# Side-chain swaps in a minibinder against a putative metal-binding protein

The target is a putative metal-binding protein from Novispirillum itersonii: MTTEIIVCETCRHPDGTREKDGRTGGDALTETLRDAVASEDGIVIRTMKCLMACDRNCTAHVRAPGKMAYTLGRLSAEDESAGALLEYVRAYQKSETGVVPFRDWPQGVKGKFVSRAPAIGYDG

The starting design is a 67-residue minibinder: MKRSELLKLLDSYIKAGKPFPIKNGKGNYEDIWFSREGSTLLARLENIPFTPLEVEDILDDILERLQ

The predicted pose of the binder on its target:
Amino acid sequence: MTTEIIVCETCRHPDGTREKDGRTGGDALTETLRDAVASEDGIVIRTMKCLMACDRNCTAHVRAPGKMAYTLGRLSAEDESAGALLEYVRAYQKSETGVVPFRDWPQGVKGKFVSRAPAIGYDG
Amino acid sequence: MKRSELLKLLDSYIKAGKPFPIKNGKGNYEDIWFSREGSTLLARLENIPFTPLEVEDILDDILERLQ
Repeated sequence: MTTEIIVCETCRHPDGTREKDGRTGGDALTETLRDAVASEDGIVIRTMKCLMACDRNCTAHVRAPGKMAYTLGRLSAEDESAGALLEYVRAYQKSETGVVPFRDWPQGVKGKFVSRAPAIGYDG
Repeated sequence: MKRSELLKLLDSYIKAGKPFPIKNGKGNYEDIWFSREGSTLLARLENIPFTPLEVEDILDDILERLQ
């Protein structure tokens, strides 16, 4: 089962700068995540244009089949931020429902959850 | 414990000006400061305000522990 992290490719850097060396904040985050993730980890880093949460730059969406999906914001390519996201995603991978209890949230993701969406076929 | 009973408990902490201690997965206690803005329940850890989604997840985690 593959877990996806979908990064908003048009997000500005956290300081508000649109591009640095031809890369957006989303490009930088994507590179850092791809550098940190091994092929056997079951995590795929993807991008898309806007996730429609531009005031929360940078944003990423975490999803897997059959699981609650989450969008996080205020992420950066800095090691602490990207590392916290990955620590959260590894806990997400172990969760059958996609819900990670608050007690297991890394410090670096607290205050950053924007929205959630149920799995396809959710019956409420 | 029902959610309504938890909310009454948290209101007593708010009225007393006390944080609600939660033990995290690493065994350390974190002090969650609950407050109200009108009828809306708010929470923060140190200077980090939680989002409304996160407040609901915090309540769910507390309810699981108090079962």

The site spans target residues 101 to 116. It offers aromatic side chains (F102, W105, F113), positive charges (R103, K110, R116) and a loop whose backbone, from G111 to F113, is available for hydrogen bonding. The binder meets it mainly with its second helix, supported by loops and its second strand. Every swap is in the binder, and every residue numbered above 67 belongs to the target.

All structures and binding effects described here are computed rather than measured. Each trial is made on, and compared with, the best design so far, called the working design.

## Trial 1: G25->S

Binder G25 lies in a loop, where its backbone hydrogen bonds to the backbone of target R103. With serine here, the design is predicted to bind more tightly, and the swap is carried forward. S25 keeps the original bond and adds hydrogen bonds to the R103 backbone and to D104. Its small hydroxyl side chain probably helps by reaching polar partners without displacing the loop.

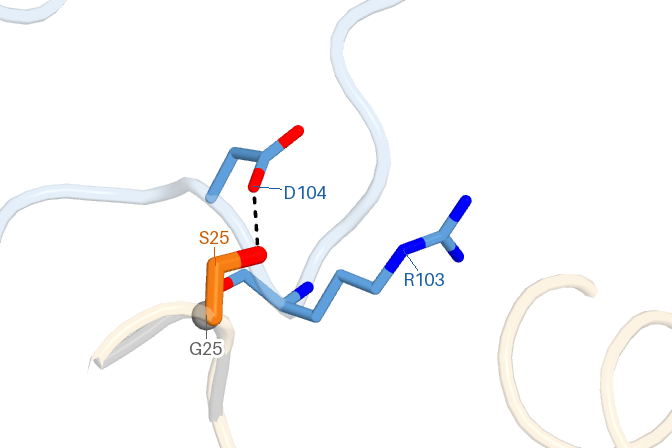
G25->S beside target R103 and D104, with the old residue in gray, the new one in orange and the target's residues in blue. Dashes in these pictures mark polar contacts in a single prediction; the text counts only contacts that most of the models share.

## Trial 2: P49->V/R65->Q

Loop residue P49 only grazes target G111, while R65, in the second helix, rests against the like-charged R103. The pair is predicted to tighten binding, and both swaps join the working design.

V49 remains marginal to the interface, and Q65 only brushes R103. Elsewhere, binder I48 gains contact with K110, and I22 loses contact with F102. Relief of repulsion between the arginines is a plausible reason, although neither swap is tested alone.

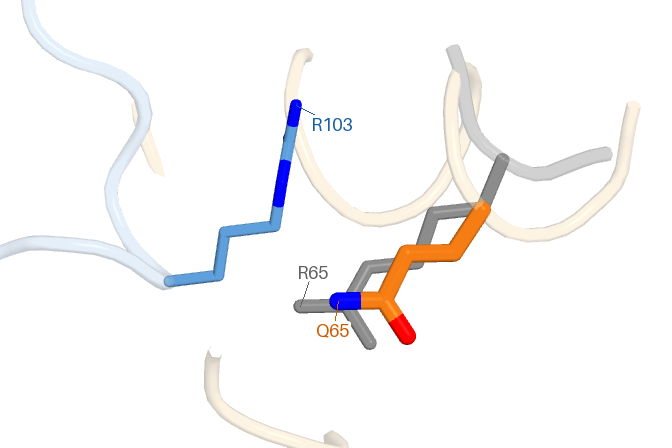
R65->Q beside target R103.

## Trial 3: L53->Q

L53, in the second helix, lies against S115 and R116 on a target strand. The glutamine variant is predicted to bind far more weakly, so leucine stays. Q53 still meets R116 but loses S115. A polar amide is probably a poor substitute for leucine's hydrocarbon surface in covering this strand.

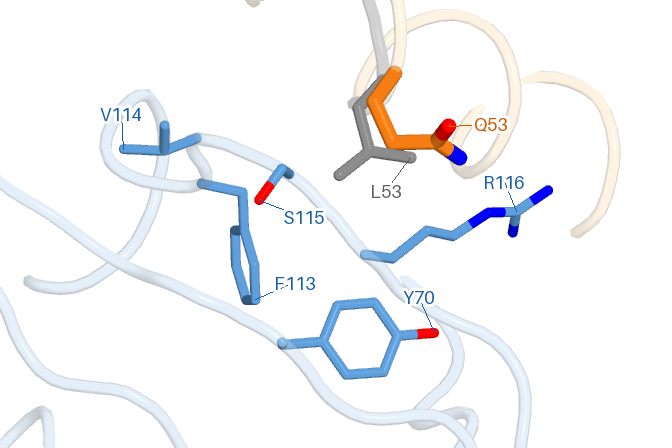
L53->Q with target Y70, F113, V114, S115 and R116.

## Trial 4: E30->I/D61->S

E30, on the second strand, forms a salt bridge with target K110. Helix residue D61 sits against F102 and R103, engaging the latter through a salt bridge and a hydrogen bond to its backbone. Predicted binding is much weaker with these swaps, and neither is kept.

I30 and S61 make only glancing contact with their former partners. Losing the acidic partners of K110 and R103, along with the hydrogen bond, likely explains the drop, but each swap's share is unknown.

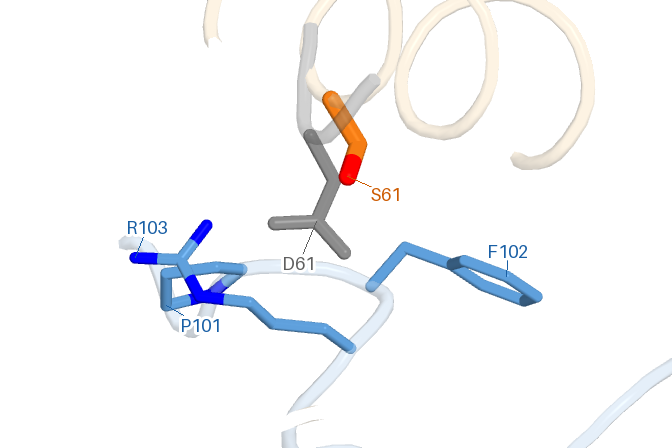
D61->S with target P101, F102 and R103.

## Trial 5: F50->R/I58->N

Loop residue F50 lies against target F102 and K110, and I58 meets F102 from the second helix. This variant is predicted to bind far more weakly and is set aside. It has no reliable placement on the target, so its contacts cannot be described. Both swaps put polar groups where hydrophobic ones covered F102, and the arginine may also be repelled by K110.

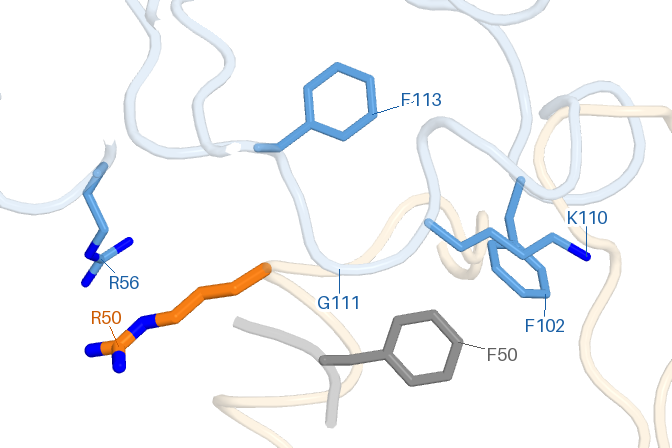
F50->R, overlaid on the working design's pose, with target R56, F102, K110, G111 and F113.

## Trial 6: I58->Y

Here I58 changes alone, trading the aliphatic side chain that contacts target F102 for an aromatic one. The model predicts much weaker binding, and isoleucine is retained. The bound arrangement is uncertain, but tyrosine may be too long for the space beside F102, or may bury its hydroxyl without a partner.

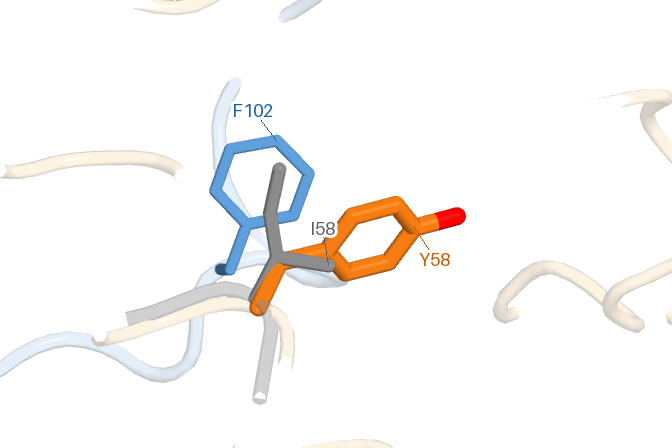
I58->Y beside target F102.

## Trial 7: S25->G

This swap restores glycine in the loop where S25 hydrogen bonds to target R103 and D104. The reverted design is predicted to bind more weakly, so serine remains. G25 keeps only the bond between its backbone and that of R103, and binder I22 regains contact with F102 without making up the loss. Together with trial 1, this suggests that the serine's added hydrogen bonds are useful.

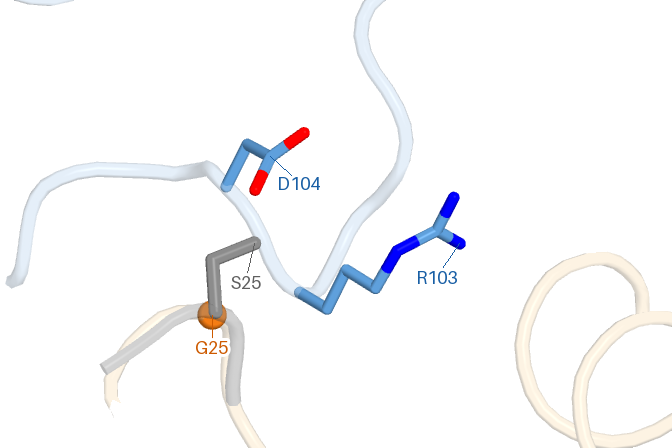
S25->G beside target R103 and D104.

## Trial 8: E30->W/L45->E

Strand residue E30 is salt-bridged to target K110, while loop residue L45 only skims Q107 and K110. With both swaps, the binder is predicted to bind more tightly, and it becomes the working design.

W30 spreads across F102, R103 and K110, and E45 takes over the salt bridge to K110. Binder I22 also settles against F102, S25 against R103, and T51 against G111. The swaps may be complementary: the broad indole covers an aromatic ring and the hydrocarbon stems of the basic side chains, while K110 keeps an acidic partner. Neither can be credited alone.

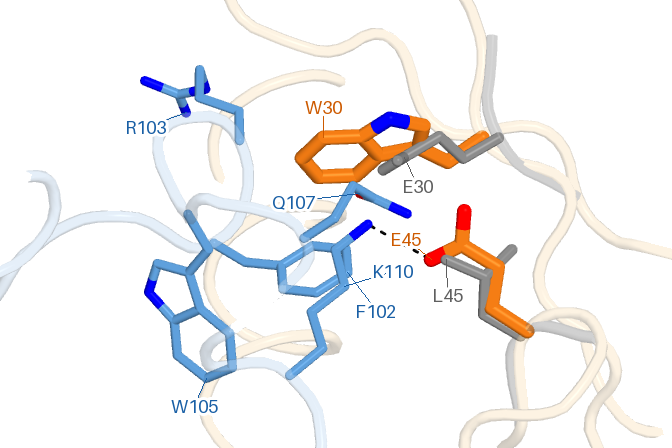
E30->W/L45->E with target F102, R103, W105, Q107 and K110.

## Trial 9: W30->F/E54->L

W30 contacts target F102, R103 and K110. E54, in the second helix, nestles against W105, G111 and F113 and hydrogen bonds to the backbone of G111, K112 and F113. The swaps are predicted to weaken binding greatly and are discarded.

No dependable bound structure emerges. Leucine's side chain cannot accept hydrogen bonds from the target loop, which is a likely cause, though the smaller ring at position 30 may contribute.

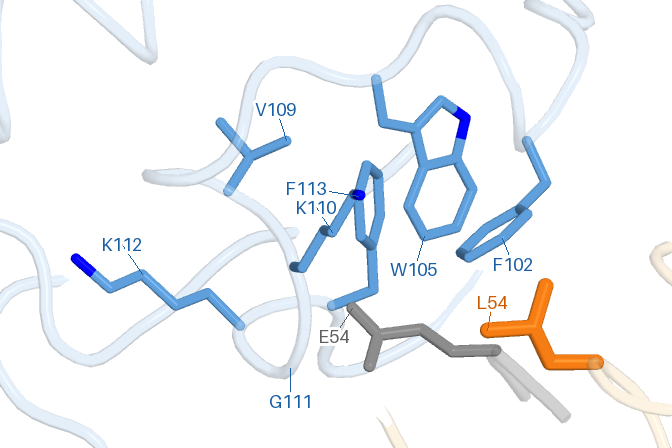
E54->L with target F102, W105 and V109 through F113.

## Trial 10: E54->I/D61->V

These acidic helix residues both hydrogen bond to the target's backbone, E54 at G111 through F113 and D61 at R103, with which it also forms a salt bridge. With branched hydrophobic residues in their place, the design is predicted to bind far more weakly, and both acids stay. The variant's position on the target is unresolved. Presumably, nonpolar side chains would shield backbone groups from water without replacing their hydrogen bonds.

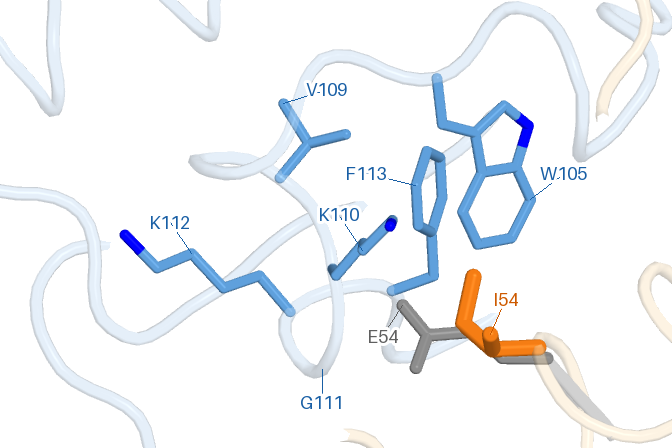
E54->I, overlaid on the working design's pose, with target W105 and V109 through F113.

## Trial 11: V49->T

Loop residue V49 has only slight contact with target G111. Predicted binding is essentially unchanged with threonine, and the working design keeps valine. T49 is equally peripheral, while binder E45 gains close contact with K110 and S25 fits less closely against R103. The position probably lies too near the edge of the interface for these similarly shaped residues to differ much.

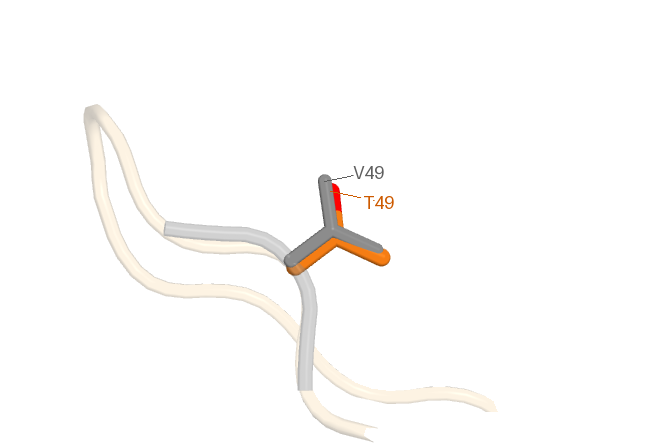
V49->T, with no target residue near enough to be drawn.

## Trial 12: E64->D

E64, near the end of the second helix, forms a salt bridge with target R103. The aspartate variant is predicted to bind about as tightly, and E64 is left in place. D64 preserves the salt bridge, suggesting that the flexible arginine can accommodate either length of acid.

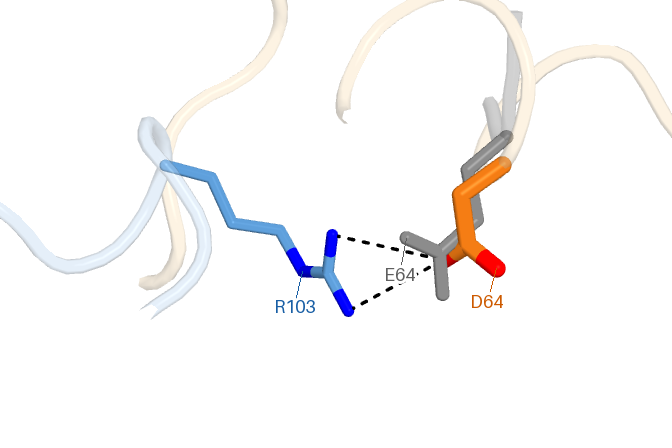
E64->D beside target R103.

## Trial 13: F50->M/T51->V

F50 contacts target F102 and K110. Its loop neighbor T51 lies against G111 and F113 and hydrogen bonds to the F113 backbone. Far weaker binding is predicted for the pair, which is not adopted.

The modelled complex is too uncertain to assign contacts. Methionine is hydrophobic but lacks a flat ring, and valine has threonine's shape without its hydroxyl. Either loss, or both, could be responsible.

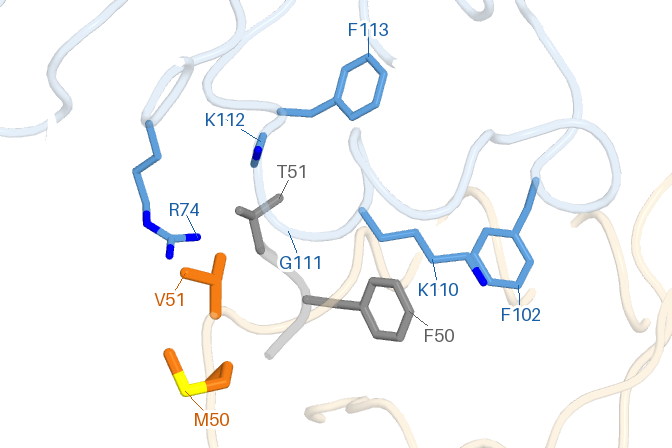
F50->M/T51->V, overlaid on the working design's pose, with target R74, F102 and K110 through F113.

## Trial 14: E45->T/D57->E

In the working design, loop residue E45 pairs with target K110, and helix residue D57 rests against W105. The variant is predicted to bind much more weakly, so neither swap is retained.

T45 has no stable contact with the target, and binder S25 sits less closely against R103. E57 keeps the W105 contact and adds a hydrogen bond to Y70 and a salt bridge with R116. Losing the K110 salt bridge may outweigh these gains, or the longer acid may fit with strain. The contacts alone do not explain the size of the drop.

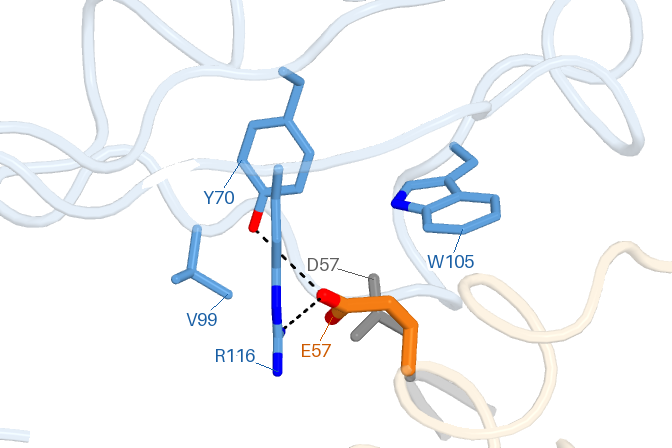
D57->E with target Y70, V99, W105 and R116.

## Trial 15: S25->N/I32->Y

S25 lies against target R103 and hydrogen bonds to its backbone and to D104, while I32 touches F102 from the second strand. Binding is predicted to be weaker after these swaps, and the working design stands.

N25 keeps only the bond to D104. Y32 still meets F102 and adds a hydrogen bond to K110, and binder E45 gains one to Q107. However, I22 loses F102, and W30 loses both F102 and R103. One or both of the larger side chains probably disturb the surrounding fit by more than the new bonds repay.

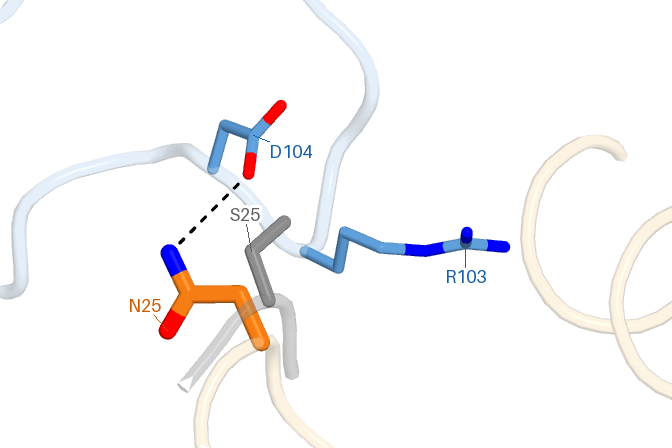
S25->N beside target R103 and D104.

## Trial 16: F50->E

This swap places an acid in the loop where F50 rests against target F102 and K110. The design is predicted to bind far more weakly, and phenylalanine is kept. Although glutamate could in principle pair with K110, no trustworthy binding geometry results. The likely cost is the loss of the ring's contact with F102 and the lysine's stem, which also fits the paired swaps containing R50 and M50.

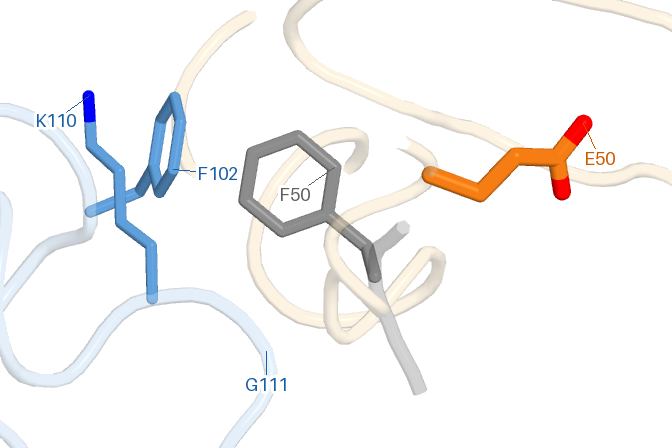
F50->E, overlaid on the working design's pose, with target F102, K110 and G111.

## Final design: G25->S/E30->W/L45->E/P49->V/R65->Q

The best design overall is the one from trial 8. It is predicted to bind far more tightly than the starting design, and its interface is modelled with confidence.

Final sequence: MKRSELLKLLDSYIKAGKPFPIKNSKGNYWDIWFSREGSTLLAREENIVFTPLEVEDILDDILEQLQ

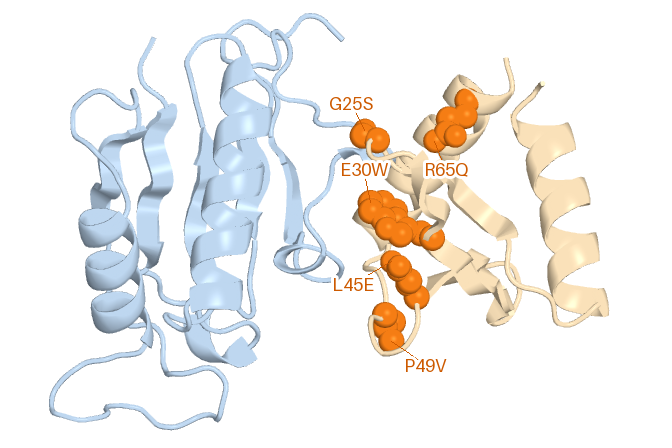
The whole final complex, with the target in pale blue, the binder in pale orange and the side chains that differ from the start as orange spheres.

## What this target wants from a binder

The predictions favor a fitted hydrophobic cluster around target F102, supplied by binder I22, W30, I32, F50 and I58, with L53 covering the target strand at S115 and R116. Single swaps support phenylalanine at 50, leucine at 53 and isoleucine at 58. Tryptophan at 30 is favored in combination with glutamate at 45.

Around this cluster, they favor polar side chains that reach the target's backbone: S25 and D61 at R103, T51 at F113, and E54 along G111 to F113. Only the serine is tested in isolation, so the others' importance is inferred from contacts and paired swaps. The favored designs also give R103 and K110 acidic partners, with a neutral residue at binder position 65. Position 64 accepts either acid, and position 49 accepts valine or threonine.

The predictions argue against charged or amide side chains at the hydrophobic positions, tyrosine at 58, enlarging 25 and 32 together, and giving up backbone hydrogen bonds for nonpolar contact. Added hydrogen bonds or salt bridges do not ensure tighter predicted binding when existing contacts around F102, R103 and K110 are lost.